# Binding the loops of a (2Fe-2S)-binding protein

The surface this antibody covers is made mostly of loops, with short stretches of strand alongside. It offers hydrophobic side chains, several histidines, a few charges and exposed backbone. The target is a (2Fe-2S)-binding protein from Pseudomonadota, and the binder is an antibody Fv.

Target sequence: MAFTPITPADMAPGTSRFVQHAGAAFLVVRDGDGTLHALDGLCSHALLPLEGARVRRGHVLCPHHGARFEIATGAAKGPPAHCGLRTWPVREKDAMIELDLSA

Starting design: VH: EVQLVQSGAEVKKPGSSVKVSCKASGGSFSYSAISWVRQAPGQGLEWMGGIIAIYDLINYAQKFQGRVTITADESTSTAYMELSSLRSEDTAVYYCARLGESPSDDLETSWGQGTLVTVSS VL: NFMLTQPHSVSESPGKTVTISCTRSSGGSGRYYFYWYQQRPGSAPTTVIYRDDERASGVPDRFSGSIDSSSNSASLTISGLKTEDEADYYCQSHVGNTPSLVFGGGTKLTVL

Folding the sequences together gives this model.
Amino acid sequence: MAFTPITPADMAPGTSRFVQHAGAAFLVVRDGDGTLHALDGLCSHALLPLEGARVRRGHVLCPHHGARFEIATGAAKGPPAHCGLRTWPVREKDAMIELDLSA
Amino acid sequence: EVQLVQSGAEVKKPGSSVKVSCKASGGSFSYSAISWVRQAPGQGLEWMGGIIAIYDLINYAQKFQGRVTITADESTSTAYMELSSLRSEDTAVYYCARLGESPSDDLETSWGQGTLVTVSS
Amino acid sequence: NFMLTQPHSVSESPGKTVTISCTRSSGGSGRYYFYWYQQRPGSAPTTVIYRDDERASGVPDRFSGSIDSSSNSASLTISGLKTEDEADYYCQSHVGNTPSLVFGGGTKLTVL
Repeated sequence: MAFTPITPADMAPGTSRFVQHAGAAFLVVRDGDGTLHALDGLCSHALLPLEGARVRRGHVLCPHHGARFEIATGAAKGPPAHCGLRTWPVREKDAMIELDLSA
Repeated sequence: EVQLVQSGAEVKKPGSSVKVSCKASGGSFSYSAISWVRQAPGQGLEWMGGIIAIYDLINYAQKFQGRVTITADESTSTAYMELSSLRSEDTAVYYCARLGESPSDDLETSWGQGTLVTVSS
Repeated sequence: NFMLTQPHSVSESPGKTVTISCTRSSGGSGRYYFYWYQQRPGSAPTTVIYRDDERASGVPDRFSGSIDSSSNSASLTISGLKTEDEADYYCQSHVGNTPSLVFGGGTKLTVL
């Protein structure tokens, strides 16, 4: 495991943040209960950036075509996407959100 | 309808550099993933790198890391690929390709016409 | 990351059906869409199938794409083969958090 600091931990519950690191895109989500999750930052439907994805009842919604993905698993939840997103191990440490980029 | 038009063929000496352009018309340029793919004579398609211009999100194939530079100019809807320290093995047709875009655009991949780069002494 | 494996060549007679396979290696980082491209000699590739099973604009419905998630593979099927279908065919997939593509090695289709 190789956790890397990616973004400050100042995320409100029920929000998402688009983060770029070393040529890769990630979507960090702080769920309504304060739990952190991390997903691939490009929508599987059209390989479009997930910046601005809304968090809703355990899902994120792609702002481009409305594709829905389950936050905990990355699973696609209906059209237009039918391929999910990869999830990444995430933690909060020293006021930073860190991802395990070796996974 | 998306069209990708590339710059013309080039003949280069070993050790020099080449910069190929790819101008997109139709559809959204800035959100699209633009890839550079080459094909040596008698060989398959080889991915070199790609860019999403609006975020300057760039990734290179390991084989080309350090020799390839991919850029984009949003104001002209043009992507560029520069390959340095050319060798005879770099003789190939270089293609740009655009993957799917935002909701108002086609979702299928569009291909440029190809640019032949010949590296000879 | 992963590799995509295609048969080197396939051949079949006019009017028959051919299927070209594309198998993702076990080292893949996730489940991503497959794309299929046709390339005739001396020409740029053109899109035949995008996102597993969607035909590109202008592609006849005798071309179809499918996936088999249990074998981590995709297939391009061409029915009612015509001599004009003789070409190289490439599968391609992508990684969901980079603008990176992976291509199969290509399959030469001969129509005898």

All structures and changes in binding described here are computed predictions, and none has been measured. Numbering runs sequentially along each chain. Binder residues are marked heavy-chain or light-chain, and unmarked residues belong to the target. Each trial mutates the current lead, the best design up to that point.

## Heavy-chain CDR2 and the two CDR3 loops

What happens with heavy-chain Y55H and light-chain G30R? The tyrosine lies against F18, P49 and E51 and hydrogen-bonds to E51, while the glycine has no lasting contact.

The variant is superior by the score and becomes the current lead. Histidine keeps those contacts and adds a backbone hydrogen bond to Q20. Arginine finds no steady partner here, so the histidine may matter more, though the trial does not separate them.

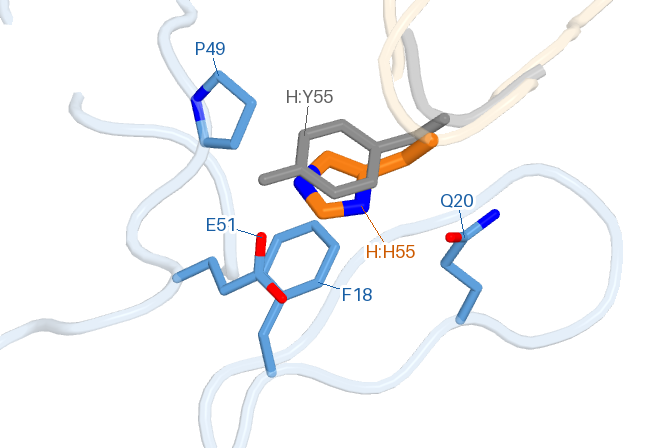
Heavy-chain Y55H, with the old side chain gray, the new one orange, and target F18, Q20, P49 and E51 blue. The close-ups each come from a single predicted structure, whose polar contacts are dashed; the text goes by what most predictions agree on, which may be fewer bonds.

How do heavy-chain P103E and light-chain T98S fare? The proline grazes H65, and the threonine rests on A24.

This design is far more likely to bind, by the model, and both mutations are carried forward. Glutamate has no steady contact, and serine only brushes G23, L42 and L47. Elsewhere, heavy-chain L57 reaches A25, heavy-chain L107 reaches A46, and light-chain G96 forms a backbone-to-backbone hydrogen bond with L42. One or both mutations may let the loops settle better.

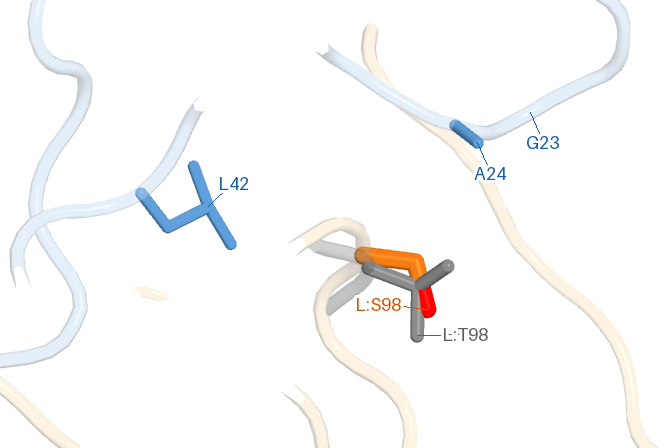
Light-chain T98S beside G23, A24 and L42.

## Around the target's histidines and R86

What follows from heavy-chain L107H and light-chain Y33T? The leucine touches H45 and A46. The tyrosine covers S44, H45, H82 and C83, hydrogen-bonding to the backbone of the last two.

The result is inferior by the score. Histidine retains only A46, and threonine makes just a hydrogen bond to the S44 backbone. Light-chain R31 picks up the H82 backbone, which apparently cannot offset the lost packing.

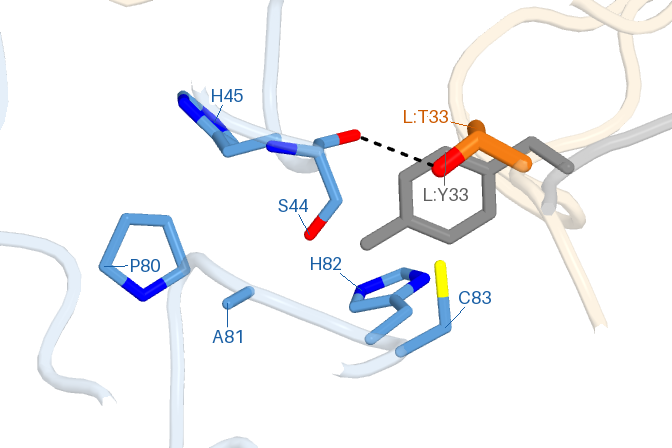
Light-chain Y33T among S44, H45, H82 and C83.

What do heavy-chain Y31L and heavy-chain L99Q do? The original residues sit against H64 and L47, respectively.

By the model, binding is far less likely. The new leucine keeps H64, but glutamine only skims A46 and L47, and the backbone bond to L42 is among the losses elsewhere. A polar amide probably suits L47 poorly, though either mutation could be responsible.

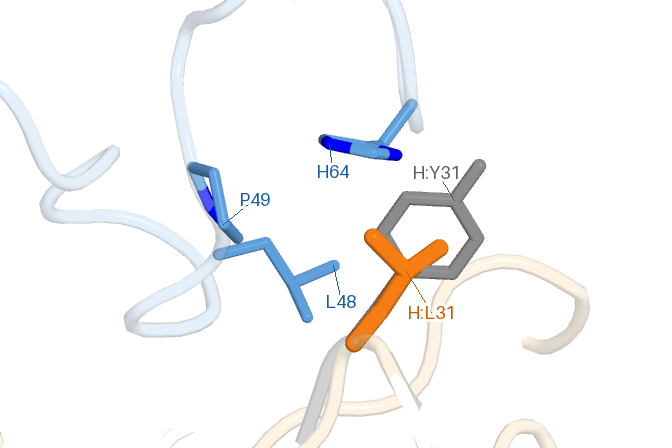
Heavy-chain Y31L near L48, P49 and H64.

How does the design respond to heavy-chain E101H and light-chain Y32H? The glutamate's backbone hydrogen-bonds to H65. The tyrosine touches S44 and hydrogen-bonds to D40 and the R86 backbone.

It is inferior by the score. The H65 bond survives, but the light-chain histidine scarcely reaches D40 and C83. It seems too short to bridge the tyrosine's partners.

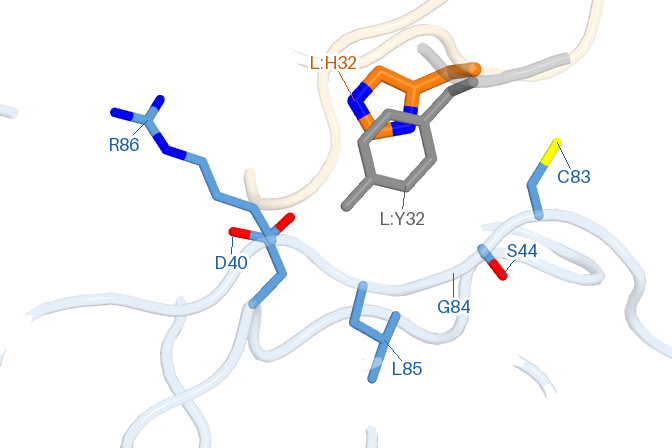
Light-chain Y32H with D40, S44, C83 and R86.

What about light-chain S29D and light-chain S98W? The first serine brushes R86, and the second brushes G23, L42 and L47.

The pair is far inferior by the score. Neither replacement makes a firm contact. Light-chain P99 gains L42, but heavy-chain L57 loses A25, and light-chain R30 gives up the hold on L85 that it has in the current lead. The added bulk or charge may shift the loops.

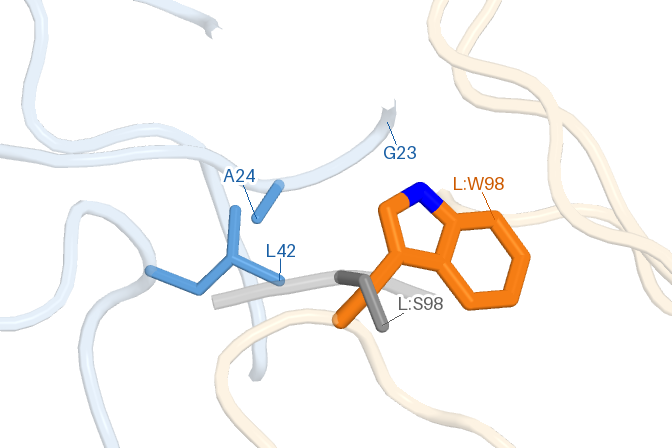
Light-chain S98W beside G23, A24 and L42.

What comes of heavy-chain S102I and light-chain Y33F? The serine touches and hydrogen-bonds to H64, while the tyrosine bonds to the backbone of H82 and C83.

The variant is far less likely to bind, by the model. Isoleucine meets L48 and H64, and phenylalanine keeps S44, H82 and C83, but the hydrogen bonds vanish, as does that from light-chain D52 to H82. Each mutation removes a hydroxyl, suggesting that packing alone is insufficient.

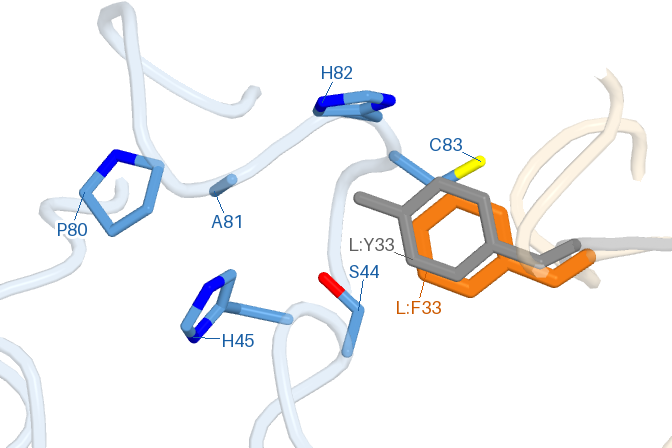
Light-chain Y33F among S44, H45, H82 and C83.

## The strands and neighboring loops

What is the effect of heavy-chain H55L and light-chain R30G? The histidine contacts F18, Q20, P49 and E51. In the current lead, the arginine lies along G84, L85 and R86 and hydrogen-bonds to the backbone of T73 and L85.

By the score, this is inferior. Leucine keeps F18, Q20 and P49 but loses E51, and glycine merely grazes R86. Lost polar contacts at either site could explain the decline.

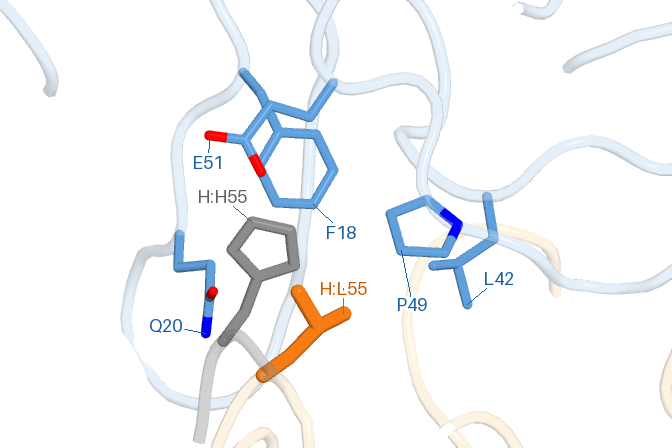
Heavy-chain H55L facing F18, Q20, P49 and E51.

How do heavy-chain L57T and light-chain Y32R compare with the current lead? The leucine spans Q20, G23, A24 and A25, and the tyrosine links D40, S44 and R86.

They are far inferior by the score, and the complex cannot be placed reliably. Threonine may cover too little surface, or flexible arginine may substitute poorly for a ring.

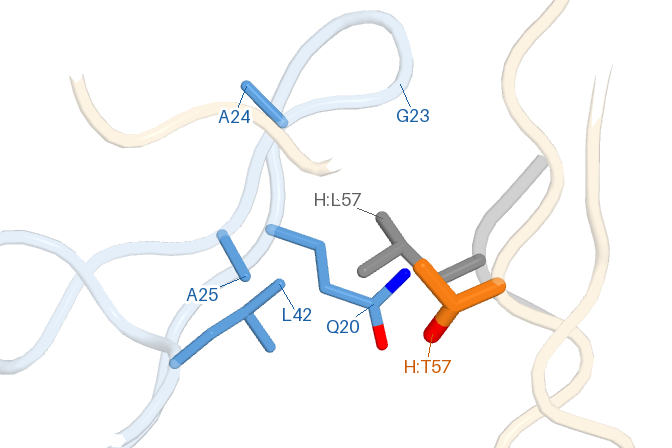
Heavy-chain L57T laid onto the earlier pose, near Q20, G23, A24 and A25.

What changes with heavy-chain I52V and light-chain G96D? The isoleucine contacts L42 and P49, and the glycine pairs with the L42 backbone.

Binding becomes far less likely, by the model, with no trustworthy structure to inspect. Valine has less reach, and a side chain in glycine's place could obstruct the backbone pairing.

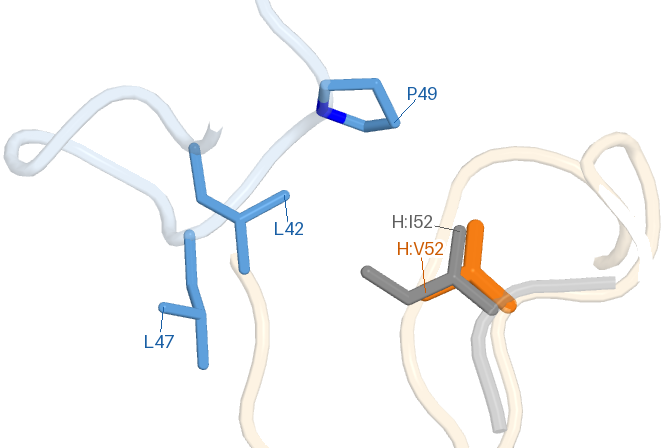
Heavy-chain I52V overlaid on the earlier pose, with L42, L47 and P49.

Where do heavy-chain N59E and heavy-chain S104T take the design? The asparagine grazes G23, and the serine's backbone hydrogen-bonds to H65.

The variant is far inferior by the score, and its position on the target is uncertain. The original contacts do not explain so large a drop.

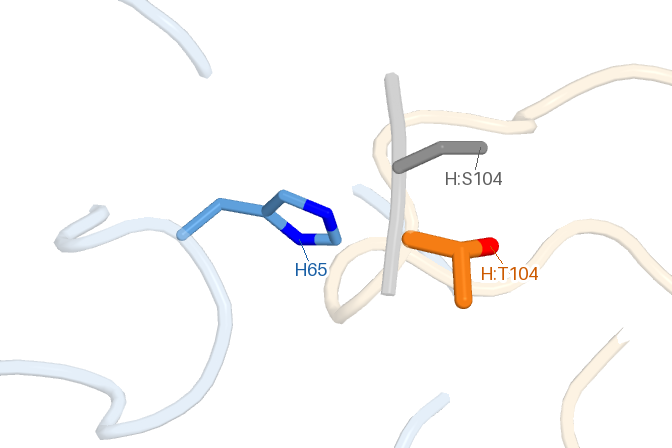
Heavy-chain S104T placed on the earlier pose, beside H65.

What results from light-chain Y33W and light-chain G96R? The tyrosine sits among S44, H45, H82 and C83, and the glycine bonds to L42.

This design is far less likely to bind, by the model. Tryptophan touches H82 and bonds to the H45 backbone, but lacks the tyrosine's hydrogen bonds. Arginine loses L42 and lies against R86, where the like charges probably repel.

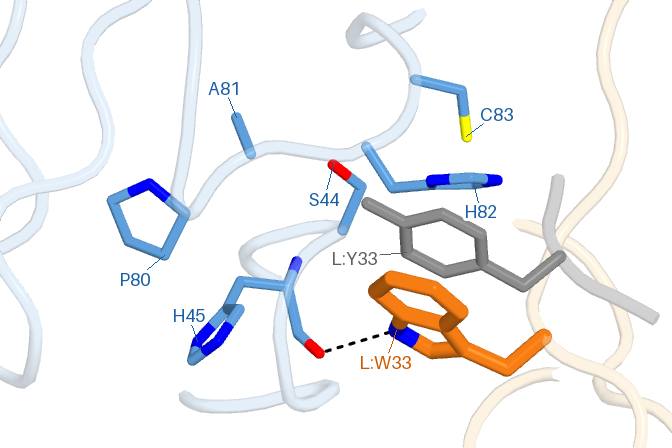
Light-chain Y33W among S44, H45, H82 and C83.

How do light-chain S98D and light-chain P99E perform? Both original residues lightly touch L42, and the serine also brushes G23 and L47.

By the score they are far inferior, and no dependable arrangement emerges. Adjacent carboxylates may be costly to strip of water beside these leucines.

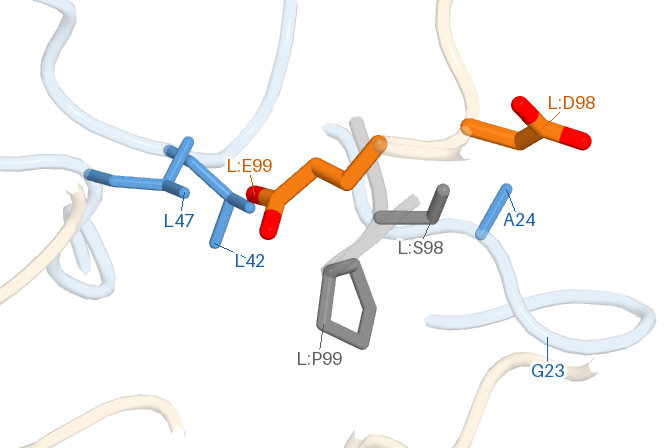
Light-chain S98D and light-chain P99E laid onto the earlier pose, near G23, A24, L42 and L47.

What happens with heavy-chain S102T and light-chain N97T? The serine hydrogen-bonds to H64. The asparagine contacts A24 and D40 and pairs its backbone with that of A25.

The variant is far less likely to bind, by the model, and its contacts cannot be assigned with confidence. Threonine branches next to the backbone, which might disturb either loop.

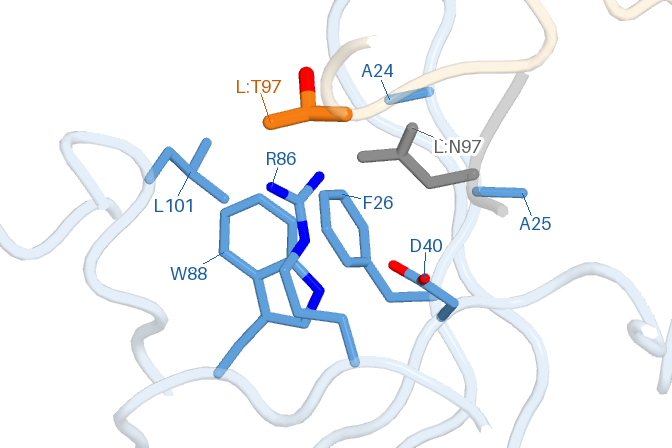
Light-chain N97T overlaid on the earlier pose, with A24, A25, F26 and D40.

What do heavy-chain H55Y and heavy-chain N59Q bring? The histidine contacts F18, Q20, P49 and E51, while the asparagine skims G23.

The result is inferior by the score. Tyrosine keeps the histidine's contacts, and glutamine adds hydrogen bonds to the backbone of A22 and G23. Heavy-chain I52 loses P49, but otherwise the contacts offer little explanation.

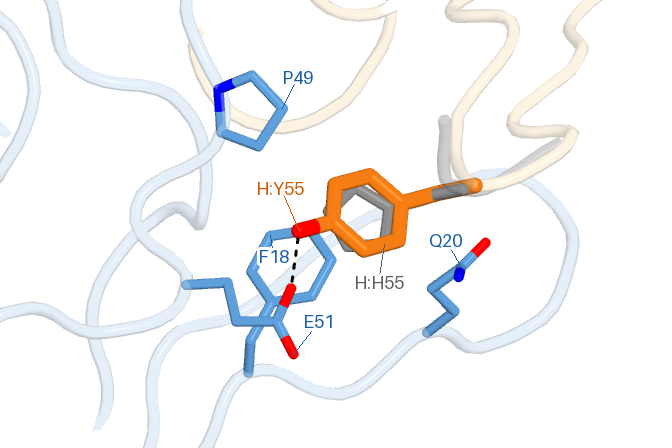
Heavy-chain H55Y facing F18, Q20, P49 and E51.

And heavy-chain I58S with light-chain N97V? The isoleucine just reaches G23, and the asparagine engages A24, A25 and D40.

The pair is far inferior by the score and yields no reliable complex. Valine, like threonine, may distort the light-chain loop by branching, though the heavy-chain mutation could contribute.

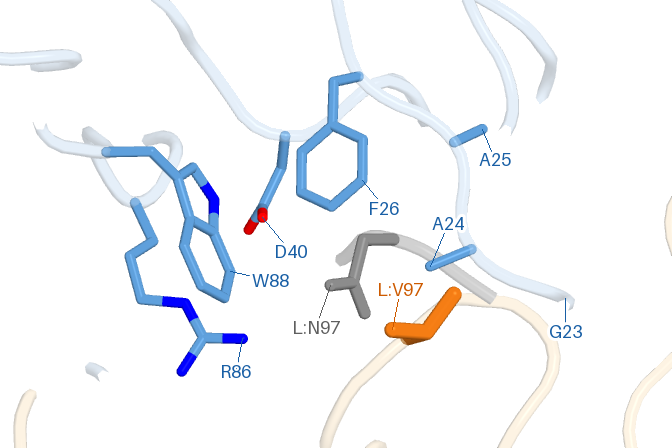
Light-chain N97V placed on the earlier pose, near A24, A25, F26 and D40.

## The patch around L48 and H64

What follows from heavy-chain Y31N and heavy-chain S102F? Both original residues rest on H64, and the serine also hydrogen-bonds to it.

By the model, the design is far less likely to bind. Asparagine makes only glancing contacts. Phenylalanine lies against L48 and H64 without the hydrogen bond, and its loop loses its backbone bonds to H65, perhaps displaced by the ring.

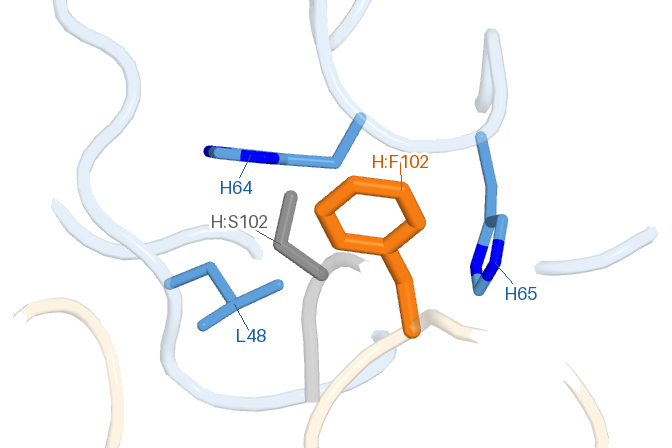
Heavy-chain S102F beside L48, H64 and H65.

How do heavy-chain S32V and heavy-chain N59S fare? The serine grazes L48, and the asparagine grazes G23.

The variant is about level by the score, so the current lead stays. Valine settles against L48, while the new serine has no steady contact. Heavy-chain L57 loses Q20 and A25, and light-chain D52 trades its H82 hydrogen bond for packing. The gains and losses may cancel.

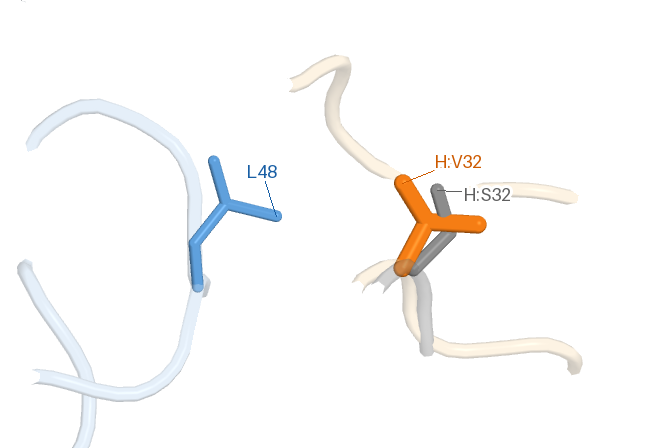
Heavy-chain S32V next to L48.

## The whole interface

The best design comes from the second trial and carries heavy-chain Y55H, heavy-chain P103E, light-chain G30R and light-chain T98S. It is far superior to the start by the score, and its interface is predicted with confidence.

Final design: VH: EVQLVQSGAEVKKPGSSVKVSCKASGGSFSYSAISWVRQAPGQGLEWMGGIIAIHDLINYAQKFQGRVTITADESTSTAYMELSSLRSEDTAVYYCARLGESESDDLETSWGQGTLVTVSS VL: NFMLTQPHSVSESPGKTVTISCTRSSGGSRRYYFYWYQQRPGSAPTTVIYRDDERASGVPDRFSGSIDSSSNSASLTISGLKTEDEADYYCQSHVGNSPSLVFGGGTKLTVL

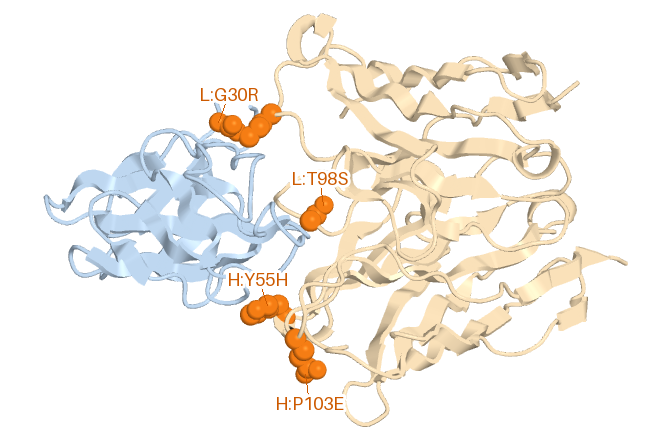
The final complex, with the target pale blue, the binder pale orange and the side chains that differ from the start as orange spheres.

Because mutations came in pairs, preferences at single positions are inferences. The predictions favor side chains that both pack and hydrogen-bond: light-chain Y32 toward D40, light-chain Y33 toward H82 and C83, light-chain R30 along L85, and heavy-chain H55 toward E51. They favor nonpolar cover from heavy-chain I52, L57, L99 and L107, and the ring of heavy-chain Y31 against H64.

Where backbones come close, the predictions favor small or compact polar residues: light-chain G96, N97 and S98 near the target's A25 and L42, and heavy-chain S102 and S104 near its H64 and H65. They disfavor added bulk or branching at those positions, acidic side chains beside L42 and L47, arginine in place of light-chain G96, and the loss of hydroxyls that already have partners.